# Mutations at a nanobody interface with a flavin reductase like domain

The binder covers a mixed surface of the Flavin reductase like domain-containing protein: an arginine-rich N-terminal helix, a central patch of strands and loops, a second helix with its following loop, and a segment near the C-terminus. It is a nanobody, numbered sequentially along its chain, as is the target.

Target sequence: MGMDSQELRRVMGHFATGVTVVTTRDKDGNPSGLTVNAFNSLSINPPLALICIGKAAECYSLFEESGVFAANLLSEEQEELSRRFATKGIEKFAGVKWRKGQNDVPLLDGAIGYIECKIINQYDGGDHTIYIGEIVNATAADDRPLLFFNGRYRRLSRQEE

Starting nanobody: EVQLLESGGGLVQPGGSLRLSCAASGRTLSDYNLAWFRQAPGKERELVSEINIGGSTNYADSVKGRFTISRDNSKNTLYLQMNSLKPEDTAVYYCNAEDSWTTIDGEYWGQGTLVTVSS

Modelled complex:
């Protein structure tokens, strides 16, 4: 019935991406998040981004509950942070340095960029939900990204000055 | 969800061999990128070997030519064949499975199995 899931996963893994940790919070301000590479820019006017969140994610319900998220664009030095936020059943924020951004979204120290959003729409995407975020703040650092390609974390080659 | 259980660790003399196994339950390993990591006392956890969904393998330079990663989908098990073992291979070895869909969501770890190579 339809495409083989192994082949689909293999083929889609050839689309190289950056890596984010998408963060949100509960009603009491406690931070939560997960590793996501299904992040895209969407619009300049108005300024919009999108994320795709798996319905089986531990923090899935918090996105609708809080109505906010941040995409933390990971640096090449943050592979372990990525693996941490991809691991279920642990205290993801224990020992992790973070601060509050706009609307109290958690921002993870050391990222190369931060896209802070209010959720303005959501759409059913099968086993994921697409959230459309209005960008309320965006910052970046001049640093090297963590990449993911063909099932492996990757790094850019060093660029001379 | 997938649960991972390593076995096959133990004490071995330099030059010896061991075969580590990682049995999976809950879901098939065929949907995951798989890896072995190790952590020696006082050191950071390091990648030892990996095999992606497509069957492509990769090895740390320190083990290349001595270790072989493989999977047996019929037994839902990942293996690491370790030959020509050296004292510096002493570590706790961890099995790792990573869901490679559009979100890097669902990374799973075993509890680890100890390998001691004693001269």
């Amino acid at each position: 019935m339809g495409m083989d899931s192994q082949e689909l996963r293999r083929v889609m893994g050839h689309f190289a991406t950056g890596v984010t940790v998408v963060t949100t919070r509960d009603k009491d301000g406690n931070p939560s998040g997960l590793t996501v590479n299904a992040f895209n820019s969407l619009s300049i006017n108005p300024p919009l981004a999108l994320i795709c969140i798996g319905k089986a994610a531990e923090c899935y319900s918090l996105f609708e509950e809080s109505g906010v998220f941040a995409a933390n664009l990971l640096s090449e030095e943050q592979e372990e942070l990525s693996r941490r936020f991809a691991t279920k059943g642990i205290e993801k924020f224990a020992g992790v340095k973070w601060r509050k951004g706009q609307n109290d979204v958690p921002l993870l120290d050391g990222a190369i960029g931060y896209i802070e959003c209010k959720i303005i729409n959501q759409y059913d995407g099968g086993d994921h939900t697409i959230y459309i975020g209005e960008i309320v703040n965006a910052t970046a650092a001049d640093d090297r990204p963590l990449l993911f390609f063909n099932g492996r974390y990757r790094r850019l080659s060093r660029q001379e000055e | 969800e997938v649960q991972l259980l390593e076995s096959g660790g133990g004490l071995v003399q330099p030059g010896g061999s061991l075969r580590l196994s990682c049995a999976a339950s809950g879901r098939t390993l065929s949907d995951y990128n798989l890896a072995w990591f190790r952590q020696a006392p006082g050191k950071e956890r390091e990648l030892v070997s990996e095999i992606n969904i497509g069957g492509s393998t990769n090895y740390a330079d320190s083990v290349k030519g001595r270790f072989t990663i493989s999977r047996d989908n019929s037994k839902n098990t990942l293996y690491l064949q370790m030959n020509s073992l050296k004292p510096e291979d002493t570590a706790v070895y961890y099995c790792n499975a990573e869901d490679s869909w559009t979100t890097i969501d669902g990374e799973y770890w075993g509890q680890g199995t100890l390998v001691t190579v004693s001269s």

All structures and effects on binding are computed, judged from a structure prediction model's scoring of the interface rather than measured. Each step mutates the incumbent, the best design so far, and is compared with it.

## CDR3 and its flanking contacts

Step 1, Asn58→Thr + Gly106→Leu, gives a predicted loss. In CDR2, threonine rests against target Arg152 as asparagine did. In CDR3, Gly106's backbone hydrogen bond to target Ala86 disappears, and leucine hardly reaches that residue. The lost bond is a plausible cause, though neither mutation is isolated.

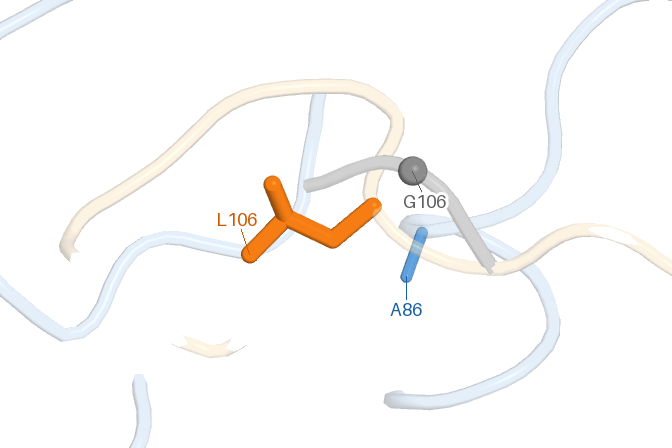
Gly106→Leu beside target Ala86, with old side chains gray, new ones orange and target residues blue in the close-ups. In every panel, a dashed line is a polar contact in that particular model; a bond that most other predictions lack is treated as absent in the text.

For step 2, Asp31→Tyr + Thr103→Val, the predicted effect is strongly negative. CDR1's Asp31 had hydrogen-bonded to target Ser5 and lain against Arg9, while CDR3's Thr103 touched target Val36. The variant cannot be placed reliably, so its contacts cannot show which mutation is responsible.

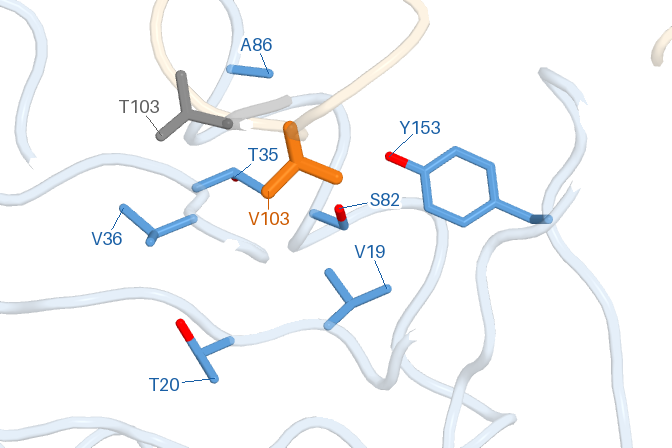
Thr103→Val, overlaid on the earlier pose, near target Thr35, Val36 and Ala86.

Step 3, Arg27→Tyr + Glu98→Tyr, leaves the score essentially unchanged. CDR1 sheds a positive charge near target Arg9, but Tyr27 finds no lasting partner. CDR3's Tyr98 retains contact with target Phe148 and hydrogen-bonds to the Gly151 backbone. Loss of the salt bridge between binder Glu1 and target Lys88 may offset these additions.

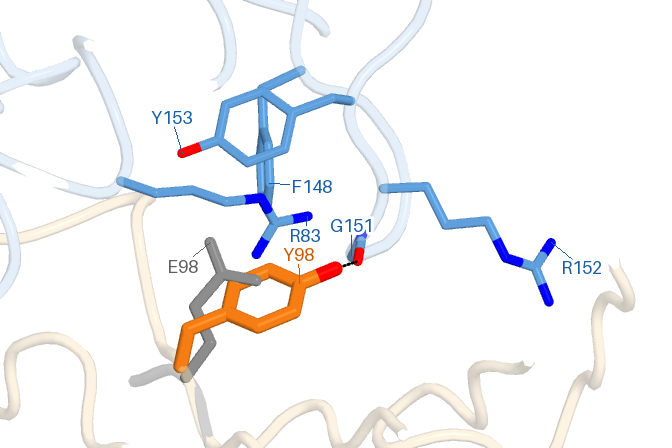
Glu98→Tyr near target Phe148 and Gly151.

Step 4, Glu107→Asp, is inferior by the score. This CDR3 glutamate lay against target Arg83 and formed a salt bridge with it. The shorter aspartate does neither, hydrogen-bonding to target Thr87 instead, and neighboring Gly106 loses its backbone bond to Ala86. Keeping the charge apparently cannot compensate for the altered fit.

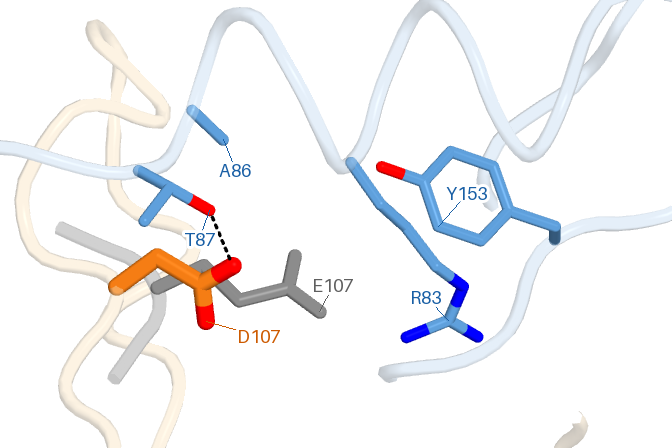
Glu107→Asp beside target Arg83, Ala86 and Thr87.

## The target's N-terminal helix and central strands

A large predicted loss follows step 5, Trp101→Asn + Asp105→Leu, both in CDR3. Trp101 had covered target Leu8, Arg9 and Met12, whereas Asp105 only grazed the surface. No dependable pose emerges. Removing the broad indole from a largely nonpolar patch is the likelier cause, but the pairing leaves this unproven.

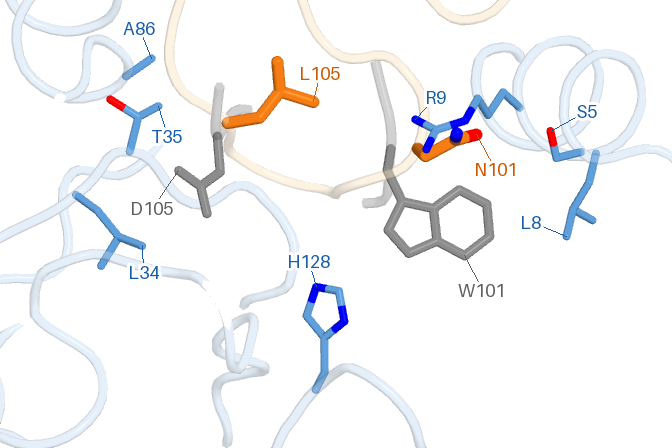
Trp101→Asn and Asp105→Leu, overlaid on the earlier pose, near target Leu8, Arg9 and Leu34.

Step 6, Asp99→Gln, is far inferior by the score. CDR3's Asp99 formed a salt bridge with target Arg9, which the longer, neutral glutamine cannot reproduce, and the complex becomes uncertain. This single mutation suggests that the charge pair helps anchor the loop.

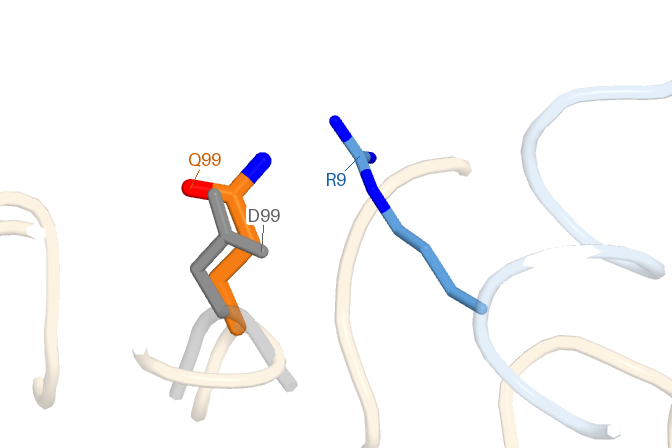
Asp99→Gln beside target Arg9.

In step 7, Ile53→Asp + Ile104→Gln has a negative predicted effect. CDR2's Ile53 lay across target Gln6, Arg9 and Arg10; aspartate merely brushes Arg10, despite its complementary charge. CDR3's Gln104 improves on isoleucine's marginal contacts, hydrogen-bonding to the backbones of target Thr35, Cys52 and Gly54. Reduced helix coverage, along with hydrogen bonds lost at binder Asp31 and Asn52, may outweigh this.

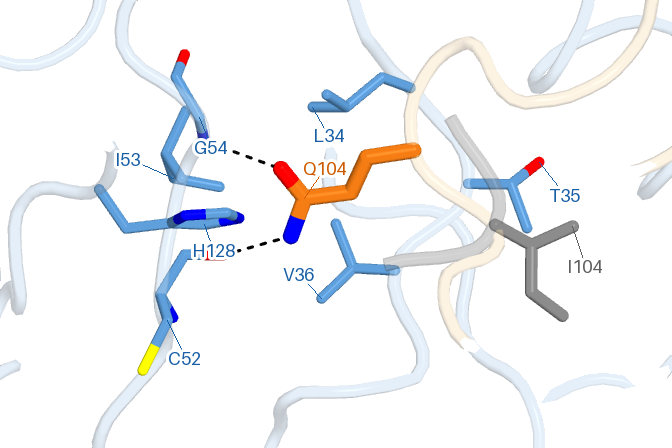
Ile104→Gln among target Leu34, Thr35, Val36, Cys52 and Gly54.

Step 8, Asp31→Ser + Ser100→Gly, produces a large predicted loss. Asp31 had engaged target Ser5 and Arg9, while CDR3's Ser100 only skimmed Arg9. The variant has no reliable placement. A smaller side chain at position 31 may cover too little helix, or glycine may loosen CDR3.

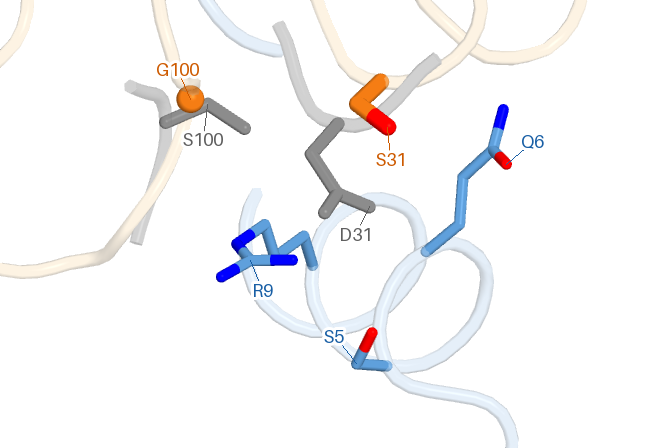
Asp31→Ser and Ser100→Gly near target Ser5, Gln6 and Arg9.

The predicted effect of step 9, Asp99→Arg + Gly106→Phe, is also strongly negative. One mutation replaces target Arg9's acidic partner with a like charge; the other adds bulk where the binder backbone meets target Ala86. The pose is unresolved, and step 6 suggests that losing Asp99 could be sufficient.

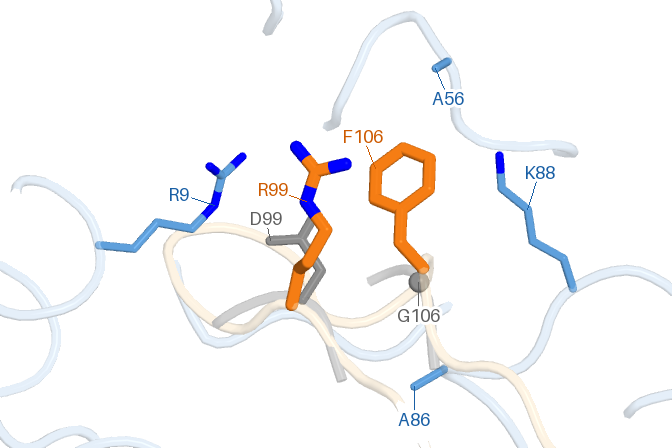
Asp99→Arg and Gly106→Phe near target Arg9, Ala86 and Lys88.

## The middle of CDR3

Step 10, Glu98→Phe + Thr103→Asn, yields a predicted gain and becomes the incumbent. Phe98 preserves the contact with target Phe148, now between two aromatic residues. Asn103 exchanges threonine's contact with target Val36 for one with Leu34, and hydrogen-bonds to His128 and the backbones of Cys52 and Gly54. Its amide seems suited to these polar groups, although the credit cannot be divided between the mutations.

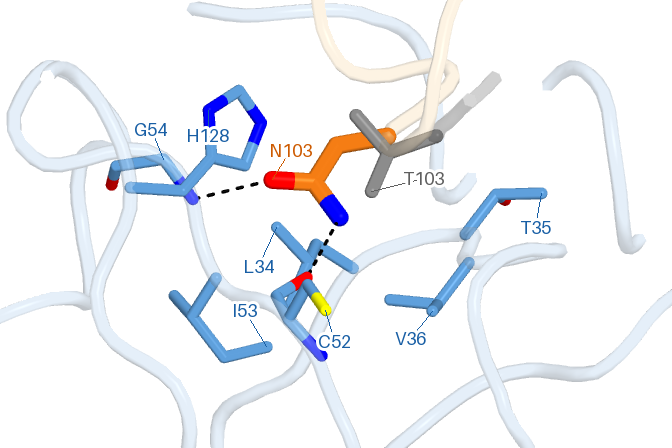
Thr103→Asn among target Leu34, Cys52, Gly54 and His128.

Step 11, Asn96→Glu + Thr102→Ser, is about level by the score, so the incumbent stays. At the base of CDR3, Glu96 turns a glancing contact with target Arg83 into a salt bridge. Ser102, however, keeps none of threonine's hydrogen bonds to target Asn37, Ala38 and His128. The effects may cancel.

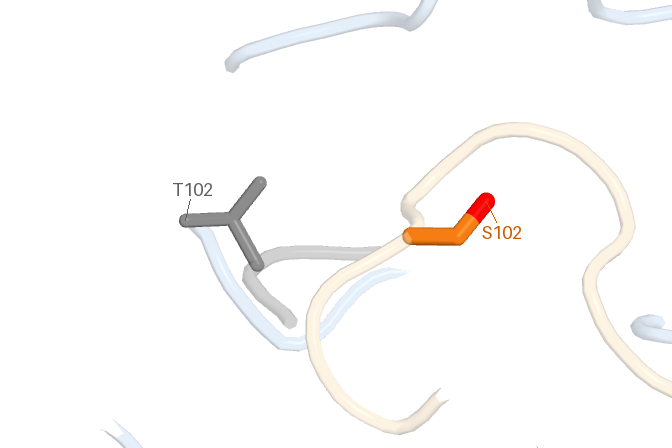
Thr102→Ser, with the old binder overlaid on the new pose and no target residue near enough to draw.

Step 12, Asp105→Tyr, brings a predicted loss. Aspartate rested on target Leu34, whereas tyrosine contacts Gly54. This exchange does not clearly explain the outcome, though a bulky, uncharged ring may suit the site poorly.

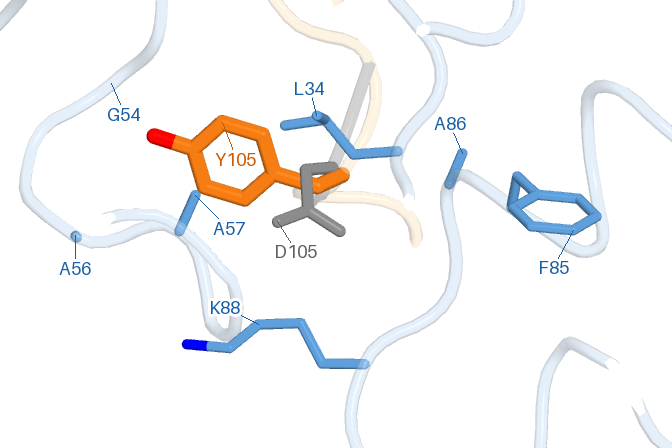
Asp105→Tyr near target Leu34, Gly54 and Lys88.

Step 13, Asp31→Tyr + Ile104→Asp, is superior by the score, and both mutations carry forward. Tyr31 gives up aspartate's hydrogen bonds and its salt bridge to target Arg9 in this incumbent, but spreads across Ser5, Gln6 and Arg9. Position 104 moves from target Thr35 to Gly54, Ala56 and Ala57, while binder Thr102 and Asn103 rearrange their hydrogen bonds. Neither mutation is isolated. Tyrosine's acceptability here points toward Val103 as the problem in step 2, although the background differs.

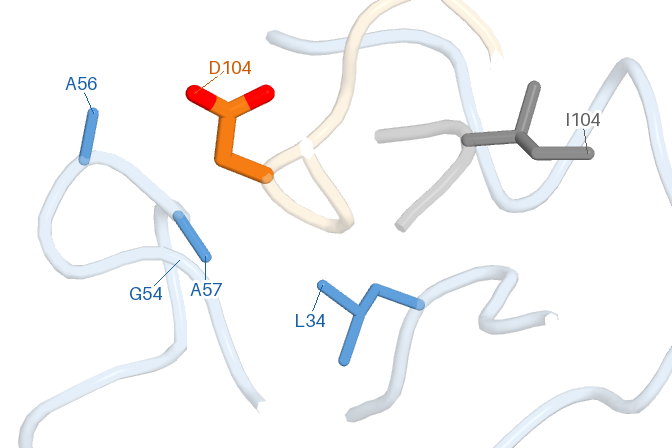
Ile104→Asp near target Gly54, Ala56 and Ala57, with the old binder overlaid on the new pose.

## The target's second helix and C-terminal segment

With step 14, Ser56→Gln + Asp105→Asn, the predicted effect is negative. CDR2's Ser56 made backbone and side-chain hydrogen bonds with target Arg152; glutamine bonds to Asn150 instead. Asp105, which in this incumbent forms a salt bridge with target Lys92, becomes a neutral amide that only hydrogen-bonds to it. Either change could outweigh relief of the repulsion from target Glu58.

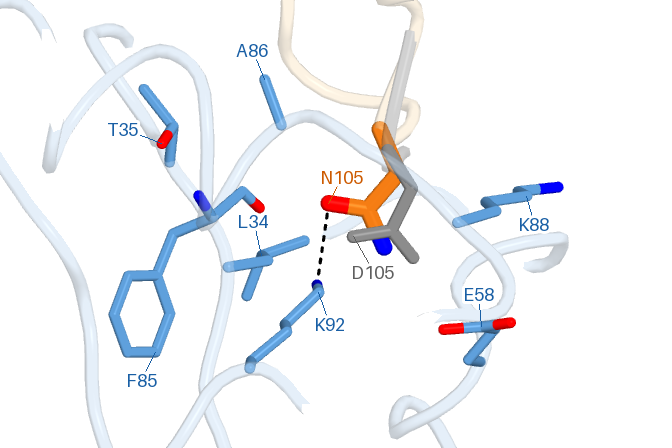
Asp105→Asn near target Glu58, Lys88 and Lys92.

Step 15, Glu107→Leu, gives a predicted gain and is retained. Leucine forfeits the salt bridge to target Arg83 but still lies against Arg83 and Ala86 and keeps the backbone bond to Ala86. Binder Phe98 now also touches Ala86, while framework Trp109 loses contact with target Thr87. Together with step 4, this suggests that covering the nonpolar part of Arg83 matters more here than pairing with its charge.

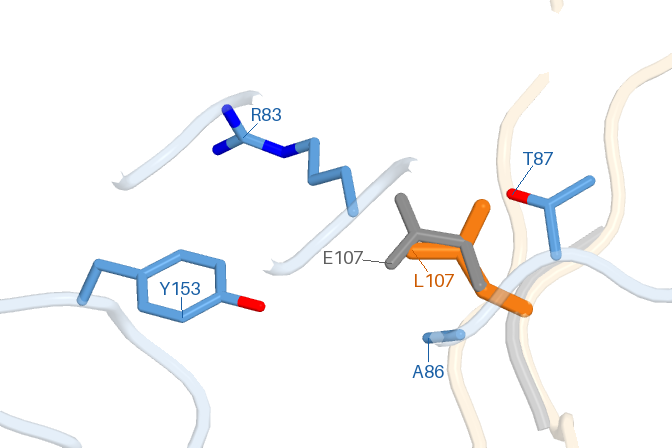
Glu107→Leu beside target Arg83 and Ala86.

## The complete interface

The best design carries Asp31→Tyr + Glu98→Phe + Thr103→Asn + Ile104→Asp + Glu107→Leu. It is far superior to the start by the score, and its interface is confidently predicted.

Final nanobody: EVQLLESGGGLVQPGGSLRLSCAASGRTLSYYNLAWFRQAPGKERELVSEINIGGSTNYADSVKGRFTISRDNSKNTLYLQMNSLKPEDTAVYYCNAFDSWTNDDGLYWGQGTLVTVSS

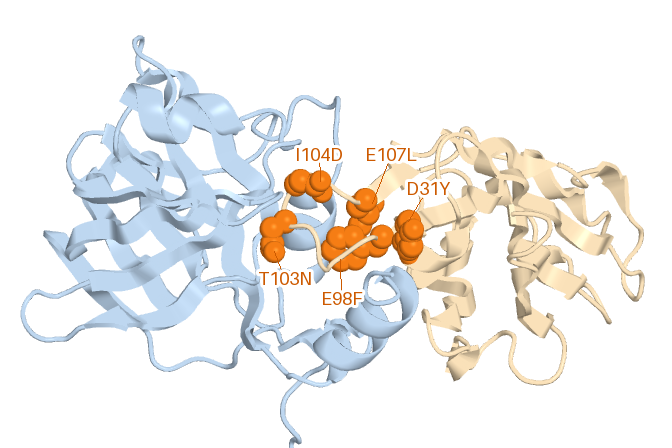
The final complex, with the target pale blue, the binder pale orange and side chains that differ from the start as orange spheres.

On the target's N-terminal helix, the predictions favor an acid at binder position 99 facing Arg9, surrounded by large or nonpolar side chains: Trp101, Ile53 and Tyr31. Near the central strands they favor small polar residues, with Asn103 bonding to target backbone and Asp104 against Gly54, Ala56 and Ala57. Binder Asp105 complements target Lys92, while hydrophobic Phe98 and Leu107 cover target Phe148, Ala86 and Arg83. CDR2 holds target Arg152 through Glu50's salt bridge and hydrogen bonds from Ser56 and Thr57.

The clearest changes to avoid, each tested alone, are glutamine at binder position 99, tyrosine at 105 and aspartate at 107. Paired mutations argue more tentatively against shrinking Trp101, making position 53 acidic or adding bulk at Gly106. Overall, the predictions favor fit over simple charge matching: target Arg9 wants Asp99's charge, whereas Arg83 is better served at position 107 by a hydrophobic side chain.